# Fitting a nanobody to archaeal translation initiation factor 1A

The target is translation initiation factor 1A from Archaea, a small protein that helps start protein synthesis on the ribosome. The sequence used may be one domain of it.

Target sequence: MAYYKKRKNEPDEEHVRVILPNKNKGEVFGYIERKAGAYRMYVRCADGKVRMCRIPGAKRRRMWIRENDLVIIKPWELEEDTKGDIVHLYTKGQEANLRGRGFLKAFETEI

The binder is a nanobody of 113 residues, numbered sequentially along the chain.

Starting nanobody: QVQLVESGGGLVQPGRSLRLSCAASGYIIEFFSVAWYRQAPGKQRELVASISSSNKAKYADSVKGRFTISRDNGKNTVYLQMNSLKPEDTAVYYCNVIVSRYWGQGTQVTVSS

Co-folded model of the target and the binder:
């Protein structure tokens, strides 16, 4: 038993490191708005831009992305306002952790 | 409660300086682009300056070289340093996280003799 991670509920047992976007690499938070294809999605990003983003080939078997999932986007250097790669998919527990810490509330502004 | 509060406005003579502050409470703005806007009476609200989460700043042509936007993530605050103020800069100044549709009260800047 190399080690066994807890499998109980997520909010009180969120011991898994919750990563943040790497600002020095230009990474941004995003929410999936809709699928555009099997491995391409439109993503509403924290900088106010909507990008058509892809799942990089190395990650395609491991990412089960749905509408309203929280992700980290790496914008492409060329077409950085409109295109990007999905570099991380948050679980709902990780998203709840970030939301509770105040990182996501700007997306949730109510009028 | 989520809030952005603008402050630092006032009445000043042409050629003087003001520093505006935009302080966030109830949420963290570090990972979002933040902008300053202004609205003069009878005019549309216009973008003045923006700063990305990676500290890349952009400016309207009318303020380049006179205004500087900056952020202090430790204070959860964004600033607008306004130098060489002109009467044409008179407006209510608003700050906002770019994805947000919420607008605060703003802070009045009046540049007059």
């Amino acid at each position: 038993m190399a080690y066994y991670k807890k499998r109980k509920n997520e909010p009180d047992e969120e011991h898994v490191r919750v990563i943040l976007p790497n600002k020095n690499k230009g990474e941004v938070f995003g929410y999936i708005e809709r699928k555009a294809g099997a491995y391409r999605m439109y993503v509403r990003c924290a900088d106010g831009k909507v990008r058509m983003c892809r799942i990089p080939g190395a990650k395609r078997r491991r990412m089960w992305i749905r509408e309203n999932d929280l992700v980290i986007i790496k914008p492409w250097e060329l077409e950085e306002d409109t295109k990007g790669d999905i570099v991380h998919l948050y679980t709902k527990g990780q998203e709840a952790n970030l939301r509770g810490r105040g990182f996501l509330k700007a997306f949730e502004t109510e009028i | 409660q989520v809030q952005l509060v603008e402050s630092g406005g006032g009445l000043v003579q042409p050629g003087r300086s003001l520093r505006l502050s935009c302080a966030a409470s109830g949420y963290i703005i570090e990972f979002f682009s933040v902008a300053w806007y202004r609205q003069a009476p009878g005019k549309q609200r216009e973008l003045v300056a923006s700063i990305s989460s990676s500290n890349k700043a952009k400016y309207a042509d009318s303020v380049k070289g006179r205004f500087t936007i900056s952020r202090d993530n430790g204070k959860n605050t964004v600033y607008l340093q306004m130098n060489s103020l002109k009467p044409e800069d008179t407006a209510v100044y608003y700050c906002n996280v770019i994805v947000s549709r919420y607008w605060g009260q703003g802070t009045q800047v009046t540049v007059s003799s």

The starting design leans mostly on CDR1. The binder's F31 reaches into a patch made by the target's L20, P21, K23, F29 and F103, while its neighbour F32 packs against A46, F103, A106 and F107. I28 sits on G102 and F103 and pairs with G102 backbone to backbone. Y27 covers K105 and A106, and E30 forms a salt bridge with K23. CDR3 adds V97 and V99, both against A106, and CDR2 adds S53 against K23. The target surface is a mixture: greasy patches ringed by lysines and arginines, with a few acidic residues nearby.

The structures and the changes in binding described here are all computed; nothing has been measured. Each variant is compared with the parent, meaning the best design up to that point.

## F32->W

F32, in CDR1, packs on the target's A46, F103, A106 and F107. The swap replaces its phenyl ring with tryptophan's larger, double-ringed side chain.

The variant is predicted to impair binding severely, so the starting design remains the parent. W32 still packs on A46, A106 and F107, and it gains L104 and a hydrogen bond to the backbone of F103. However, Y27 loses its packing on A106. The likely reason is size: the bulkier side chain seems to disturb its surroundings more than its new contacts repay.

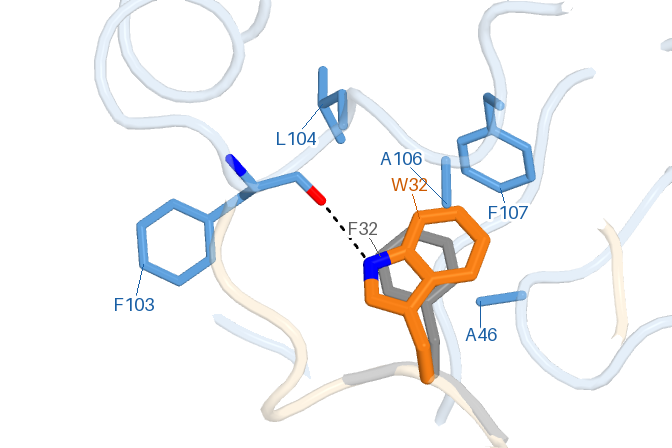
F32->W in close-up, with the old side chain in gray, the new one in orange and the target's A46, F103, L104, A106 and F107 in blue. In every panel, a dashed line is a polar contact in that particular model; a bond that most other predictions lack is treated as absent in the text.

## I28->A with F31->I

Two CDR1 residues change together. I28 packs on G102 and F103 and shares a backbone hydrogen bond with G102. F31 fills the patch formed by L20, P21, K23, F29 and F103. Alanine trims the first side chain, and isoleucine replaces the aromatic ring of the second with a branched aliphatic chain.

By the model, this variant is far less likely to bind, and the parent is unchanged. The prediction doesn't settle on a trustworthy pose, so there are no new contacts to interpret. Both swaps remove nonpolar or aromatic surface, which may be the trouble, but the pair can't show which matters more.

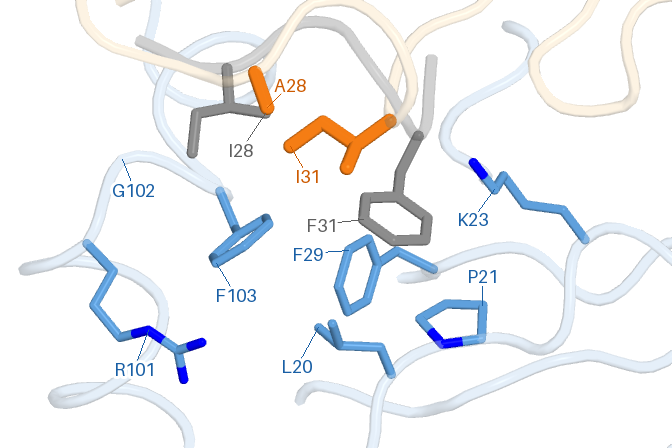
F31->I and I28->A laid onto the earlier design's pose, with the target's L20, P21, K23, F29, R101, G102 and F103.

## S53->P with R101->N

S53, in CDR2, rests on the target's K23. R101, in CDR3, has no steady contact with the target. Proline stiffens the first position, and asparagine removes a positive charge from the second.

This variant ranks higher than the parent and replaces it. P53 keeps the contact with K23, and N101 lightly touches T109 and E110. Elsewhere, the side chain of S33 gains a hydrogen bond to the backbone of D47, and K58 gains a salt bridge with D81. A stiffer CDR2 may help hold this arrangement, but the two swaps were made together and neither can claim the gain.

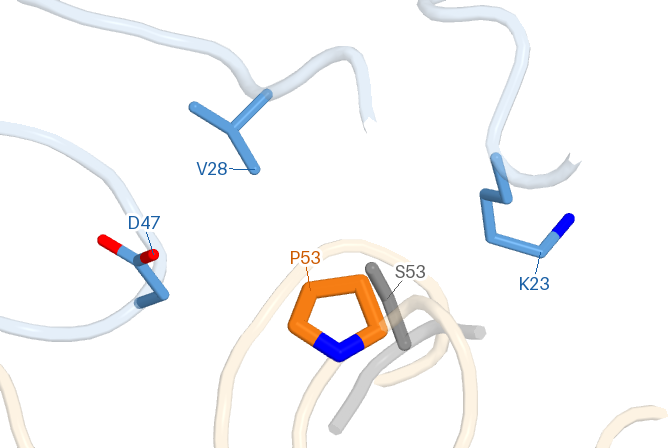
S53->P in close-up, with the target's K23, V28 and D47.

## F31->I

This swap puts isoleucine at position 31 by itself. In the parent, F31 still packs on L20, P21, K23, F29 and F103.

Binding is predicted to suffer badly, and the parent stays. Again the model gives no pose firm enough to read contacts from. With no other edit involved, the loss belongs to this position. Isoleucine is greasy but not aromatic, so the patch probably needs a flat ring and not merely a nonpolar side chain.

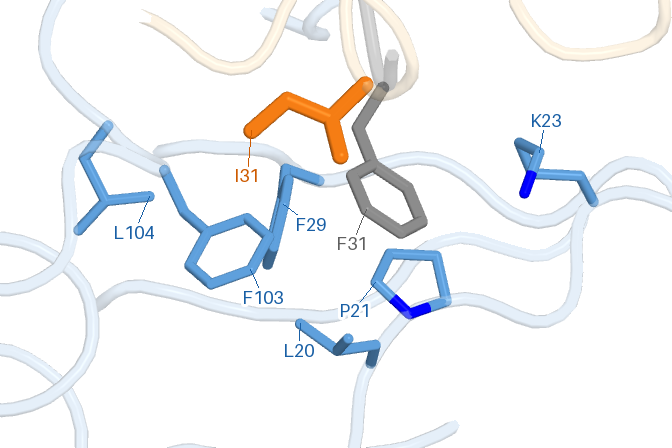
F31->I laid onto the earlier design's pose, with the target's L20, P21, K23, F29, F103 and L104.

## F31->W with N101->F

Here position 31 stays aromatic but grows, as tryptophan replaces the phenylalanine that packs on L20, P21, K23, F29 and F103. In CDR3, N101, which only grazes T109 and E110, becomes phenylalanine.

The model ranks this variant lower than the parent, though the drop is smaller than with isoleucine, and the parent is kept. W31 touches the same five target residues as before. F101 finds no steady partner, and V99 loses its packing on F107. Tryptophan's extra bulk may fit less comfortably, but the contacts don't separate its effect from that of F101.

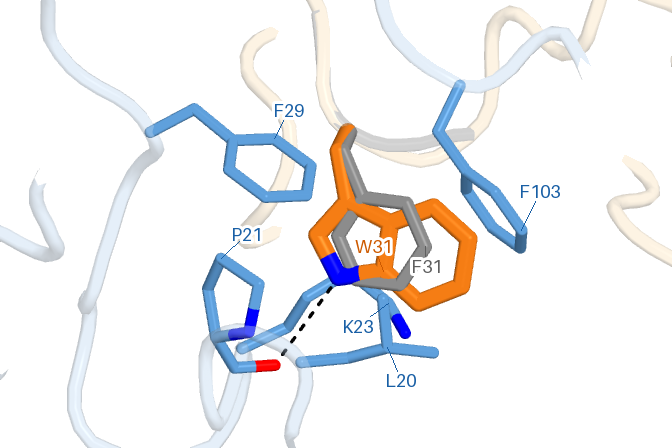
F31->W in close-up, with the target's L20, P21, K23, F29 and F103.

## I28->T with S33->R

I28 packs on G102 and F103 and holds its backbone hydrogen bond with G102. S33 sits against D47, bonding to that residue's backbone through its side chain and to A46 backbone to backbone. Threonine makes position 28 more polar, and arginine makes position 33 long and positively charged.

The variant is predicted to bind far more weakly, leaving the parent in place. T28 keeps the backbone bond and the contact with F103 but no longer packs on G102. R33 keeps all of serine's contacts, yet its charge now lies close to the target's K49. Repulsion there is a plausible cost, although the swap at 28 may account for some or all of the loss.

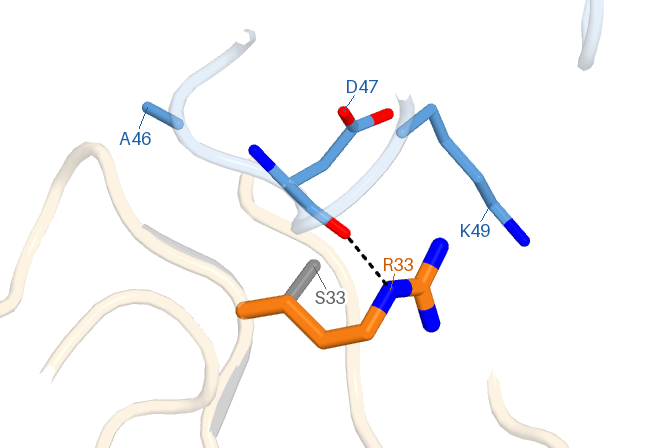
S33->R in close-up, with the target's A46, D47 and K49.

## I28->T with S100->L

Threonine again replaces I28, which packs on G102 and F103. This time the partner is S100 in CDR3, which makes only slight contact with A106 and becomes the larger, greasy leucine.

This variant ranks far below the parent, which carries on. L100 does pack on A106 and T109, but V99 loses F107, and T28 once more gives up its packing on G102. The added nonpolar contact doesn't rescue the design in the model. Which swap does the harm remains open.

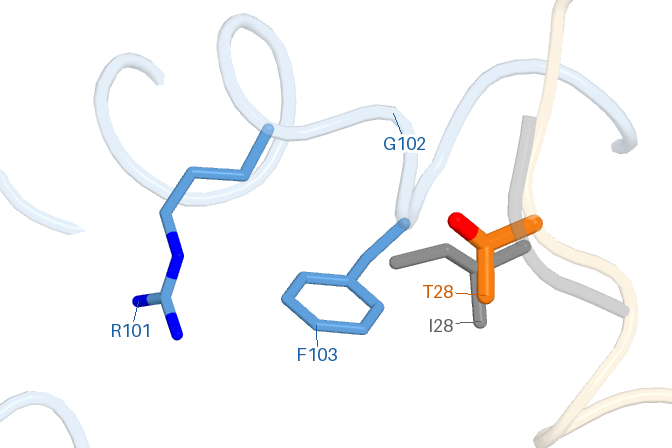
I28->T in close-up, with the target's R101, G102 and F103.

## F31->L with S100->W

Leucine takes the place of F31 in the L20, P21, K23, F29 and F103 patch, while S100, still only brushing A106, becomes tryptophan.

The computed result is a large loss of binding, and the parent holds. No dependable pose emerges, so neither new side chain can be placed. Losing the ring at 31 is a reasonable suspect, since leucine, like isoleucine, is aliphatic, but W100 may contribute too.

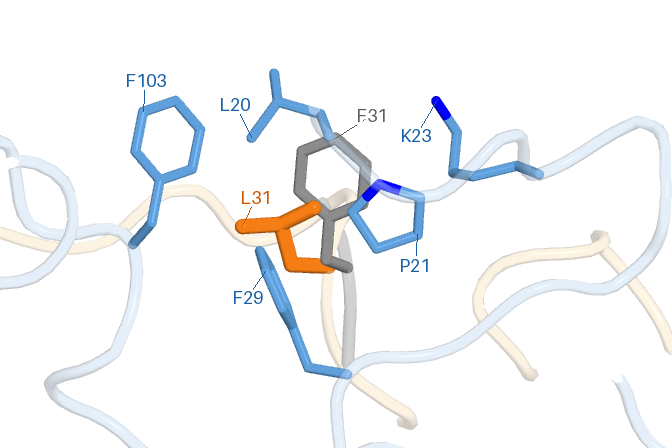
F31->L laid onto the earlier design's pose, with the target's L20, P21, K23, F29 and F103.

## F31->S with S33->T

Serine replaces F31, removing nearly all the side chain that covers L20, P21, K23, F29 and F103. At S33, which bonds to A46 and D47, threonine adds a methyl group.

Binding is predicted to be much poorer, and the parent is retained. The binder also moves to a different pose. S31 now meets the target's own Y31 and bonds to N68, while T33 packs on E108, with hydrogen bonds to the backbones of F107 and E108. Small, polar serine can't fill a greasy patch, which may be why the original arrangement is lost, though T33 changed as well.

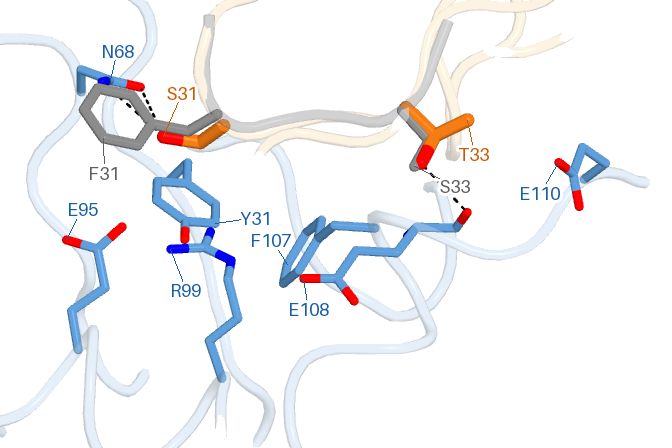
F31->S and S33->T, with the old binder laid onto the new pose and the target's Y31, N68, E95, R99, F107, E108 and E110.

## Y27->V

Y27, at the start of CDR1, packs on K105 and A106. Valine is smaller and lacks both the ring and the hydroxyl group.

The variant is predicted to improve binding and becomes the parent. V27 keeps both contacts. P53 now also packs on D47, and the side chain of Y102 bonds to the backbone of E108, while I28 loses its backbone bond with G102. A compact, nonpolar side chain probably suits A106 and the carbon chain of K105 well enough that the ring isn't needed.

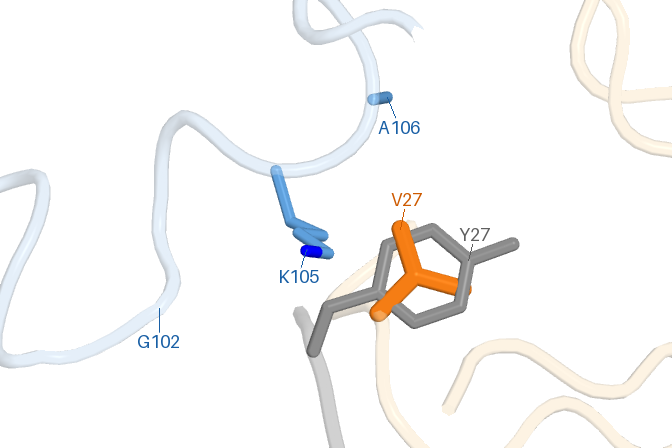
Y27->V in close-up, with the target's G102, K105 and A106.

## I28->T

The threonine swap now stands alone, in the new parent. I28 packs on G102 and F103, without the earlier backbone bond.

By the model, the variant is far less likely to bind, so the parent doesn't change. T28 keeps F103 and loses G102. Because nothing else was altered, the penalty belongs to this swap. Threonine is similar in shape to isoleucine but shorter and more polar, which suggests that this spot values greasy surface.

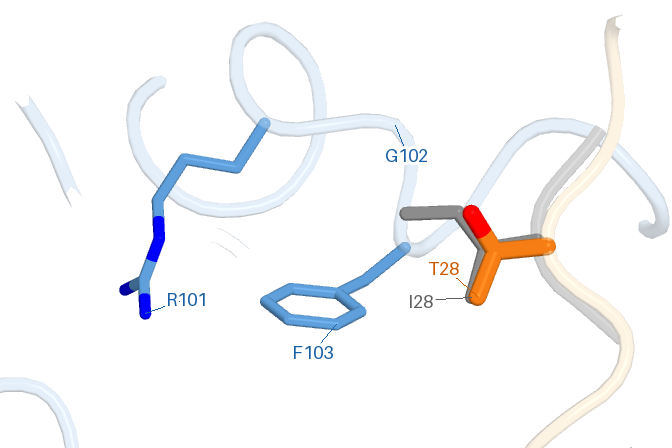
I28->T in the new parent, with the target's R101, G102 and F103.

## S54->Y

S54, in CDR2, makes only slight contact with K23. Tyrosine gives it a long aromatic side chain with a hydroxyl group at its tip.

The two designs rank about level, and the parent is kept. Y54 packs on G26 and V28 and forms a hydrogen bond with D47, but P53 loses its packing on K23. The new contacts and the lost one may roughly cancel.

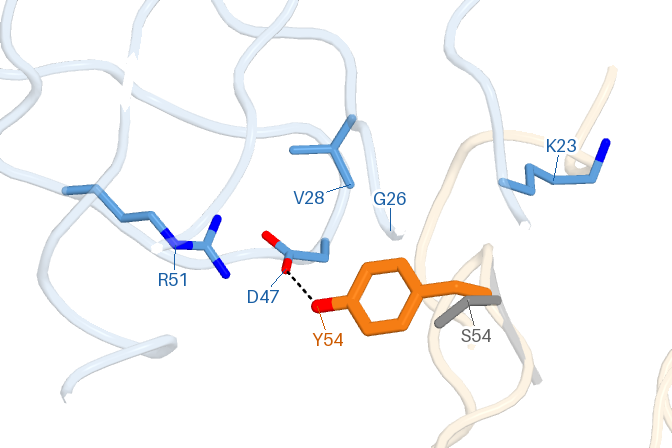
S54->Y in close-up, with the target's K23, G26, V28, D47 and R51.

## F31->N

Asparagine, small and polar, replaces F31 on its own, in the patch of L20, P21, K23, F29 and F103.

The predicted loss is again large, and the parent survives. There is no reliable pose to inspect. Asparagine offers neither a ring nor much greasy surface, so this fits the idea that the patch needs an aromatic side chain.

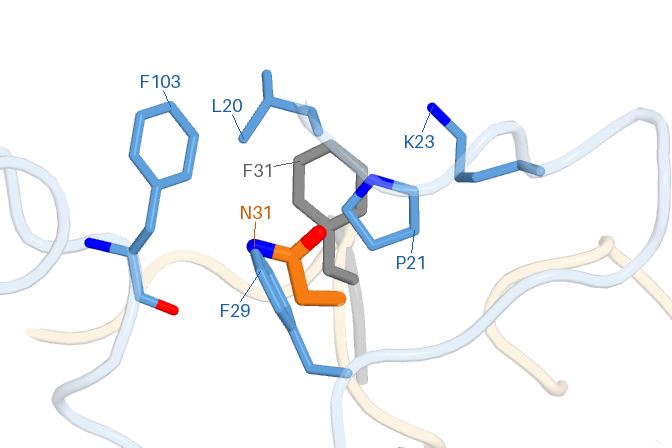
F31->N laid onto the earlier design's pose, with the target's L20, P21, K23, F29 and F103.

## I28->Y with P53->F

Both swaps bring in aromatic rings. I28 packs on G102 and F103, and P53 packs on K23 and D47.

This variant ranks far lower, and the parent remains. The model can't place the complex with confidence. The new side chains may be too bulky for their sites, but nothing here tells the two apart.

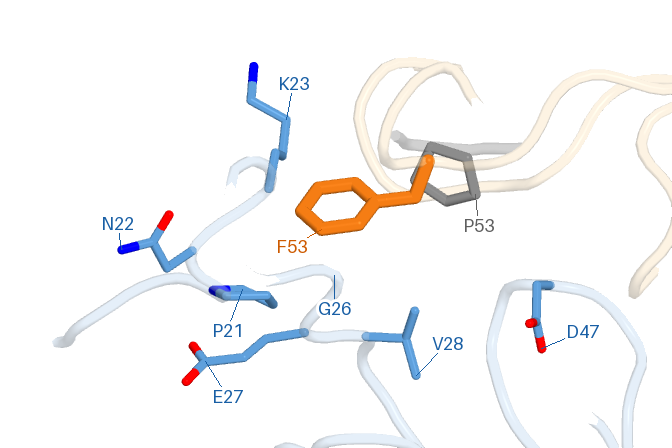
P53->F in close-up, with the target's P21, N22, K23, G26, E27, V28 and D47.

## I28->T with P53->S

Threonine returns at 28, where isoleucine packs on G102 and F103. P53, which packs on K23 and D47, goes back to the serine of the starting design.

Binding is predicted to be greatly impaired, and the parent stands. T28 keeps only F103, S53 keeps only K23, and S33 loses its bond to the backbone of D47. Threonine at 28 is costly by itself, so the share due to S53 is unclear.

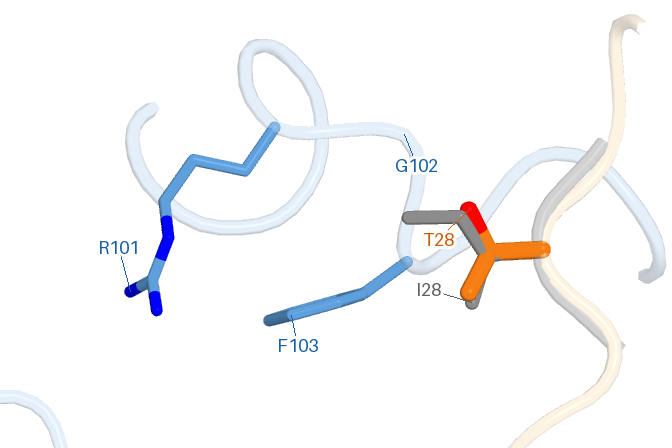
I28->T, made alongside P53->S, with the target's R101, G102 and F103.

## F31->Y with V97->L

Tyrosine keeps the ring of F31, which packs on L20, P21, K23, F29 and F103, and adds a hydroxyl group. In CDR3, V97, which lightly touches A106, becomes the longer leucine.

The model favors this variant over the parent, and it takes that place. Y31 holds all five contacts, and L97 now packs properly on A106. I98 reaches G48, V99 reaches R44, and the side chain of S100 bonds to the backbone of A106. In exchange, P53 loses D47, S100 loses its packing on A106, and Y102 loses its bond to E108. Leucine's extra length probably helps it cover A106, but the gain belongs to the pair.

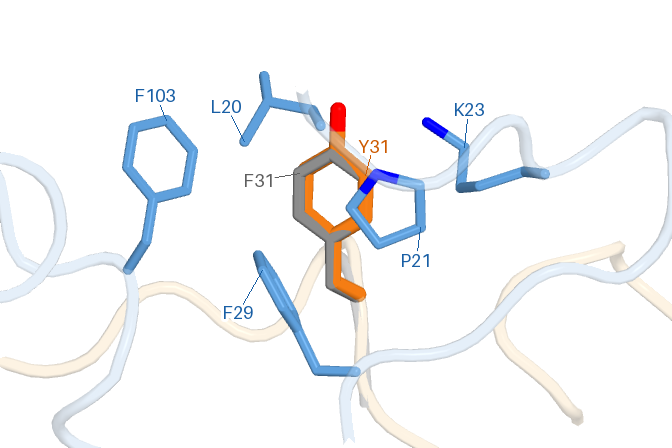
F31->Y in close-up, with the target's L20, P21, K23, F29 and F103.

## The final design

This last parent is the best design overall. It carries Y27->V, F31->Y, S53->P, V97->L and R101->N, and it is predicted to bind far better than the starting nanobody.

Final nanobody: QVQLVESGGGLVQPGRSLRLSCAASGVIIEYFSVAWYRQAPGKQRELVASISPSNKAKYADSVKGRFTISRDNGKNTVYLQMNSLKPEDTAVYYCNLIVSNYWGQGTQVTVSS

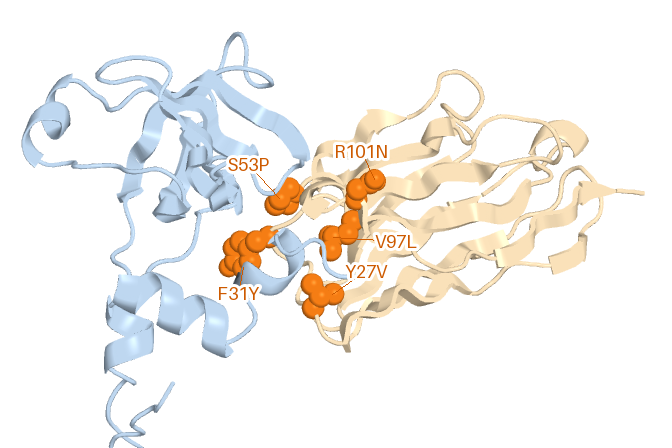
The whole final complex, with the target in pale blue, the binder in pale orange and the side chains that differ from the start as orange spheres.

## What this target wants from a binder

The predictions favor a CDR1 that carries most of the interface. Position 31 matters most clearly: it wants a single aromatic ring against L20, P21, K23, F29 and F103. Phenylalanine serves, and tyrosine appears in the best design, though it arrived with V97->L. Isoleucine and asparagine each fail alone in the model, leucine and serine fail in pairs, and tryptophan, also paired, falls short.

Position 28 favors isoleucine against G102. Threonine is costly even alone, while alanine and tyrosine were tried only in losing pairs. Position 32 favors phenylalanine over tryptophan, and position 27 favors compact valine over tyrosine.

Around this core, E30 suits the positive charge of K23, and in the final model K56 and K58 pair with the acidic E80 and D81. Serine at 33 bonds well beside D47; arginine there brings positive charge close to K49, a likely but unisolated problem. Proline at 53 and leucine at 97 look favorable, each with the doubt that comes from a paired swap.

The predictions advise against removing the ring at 31, making position 28 more polar, or adding bulk at 32. They also warn that new contacts alone are a poor guide: several variants gain some and still rank lower.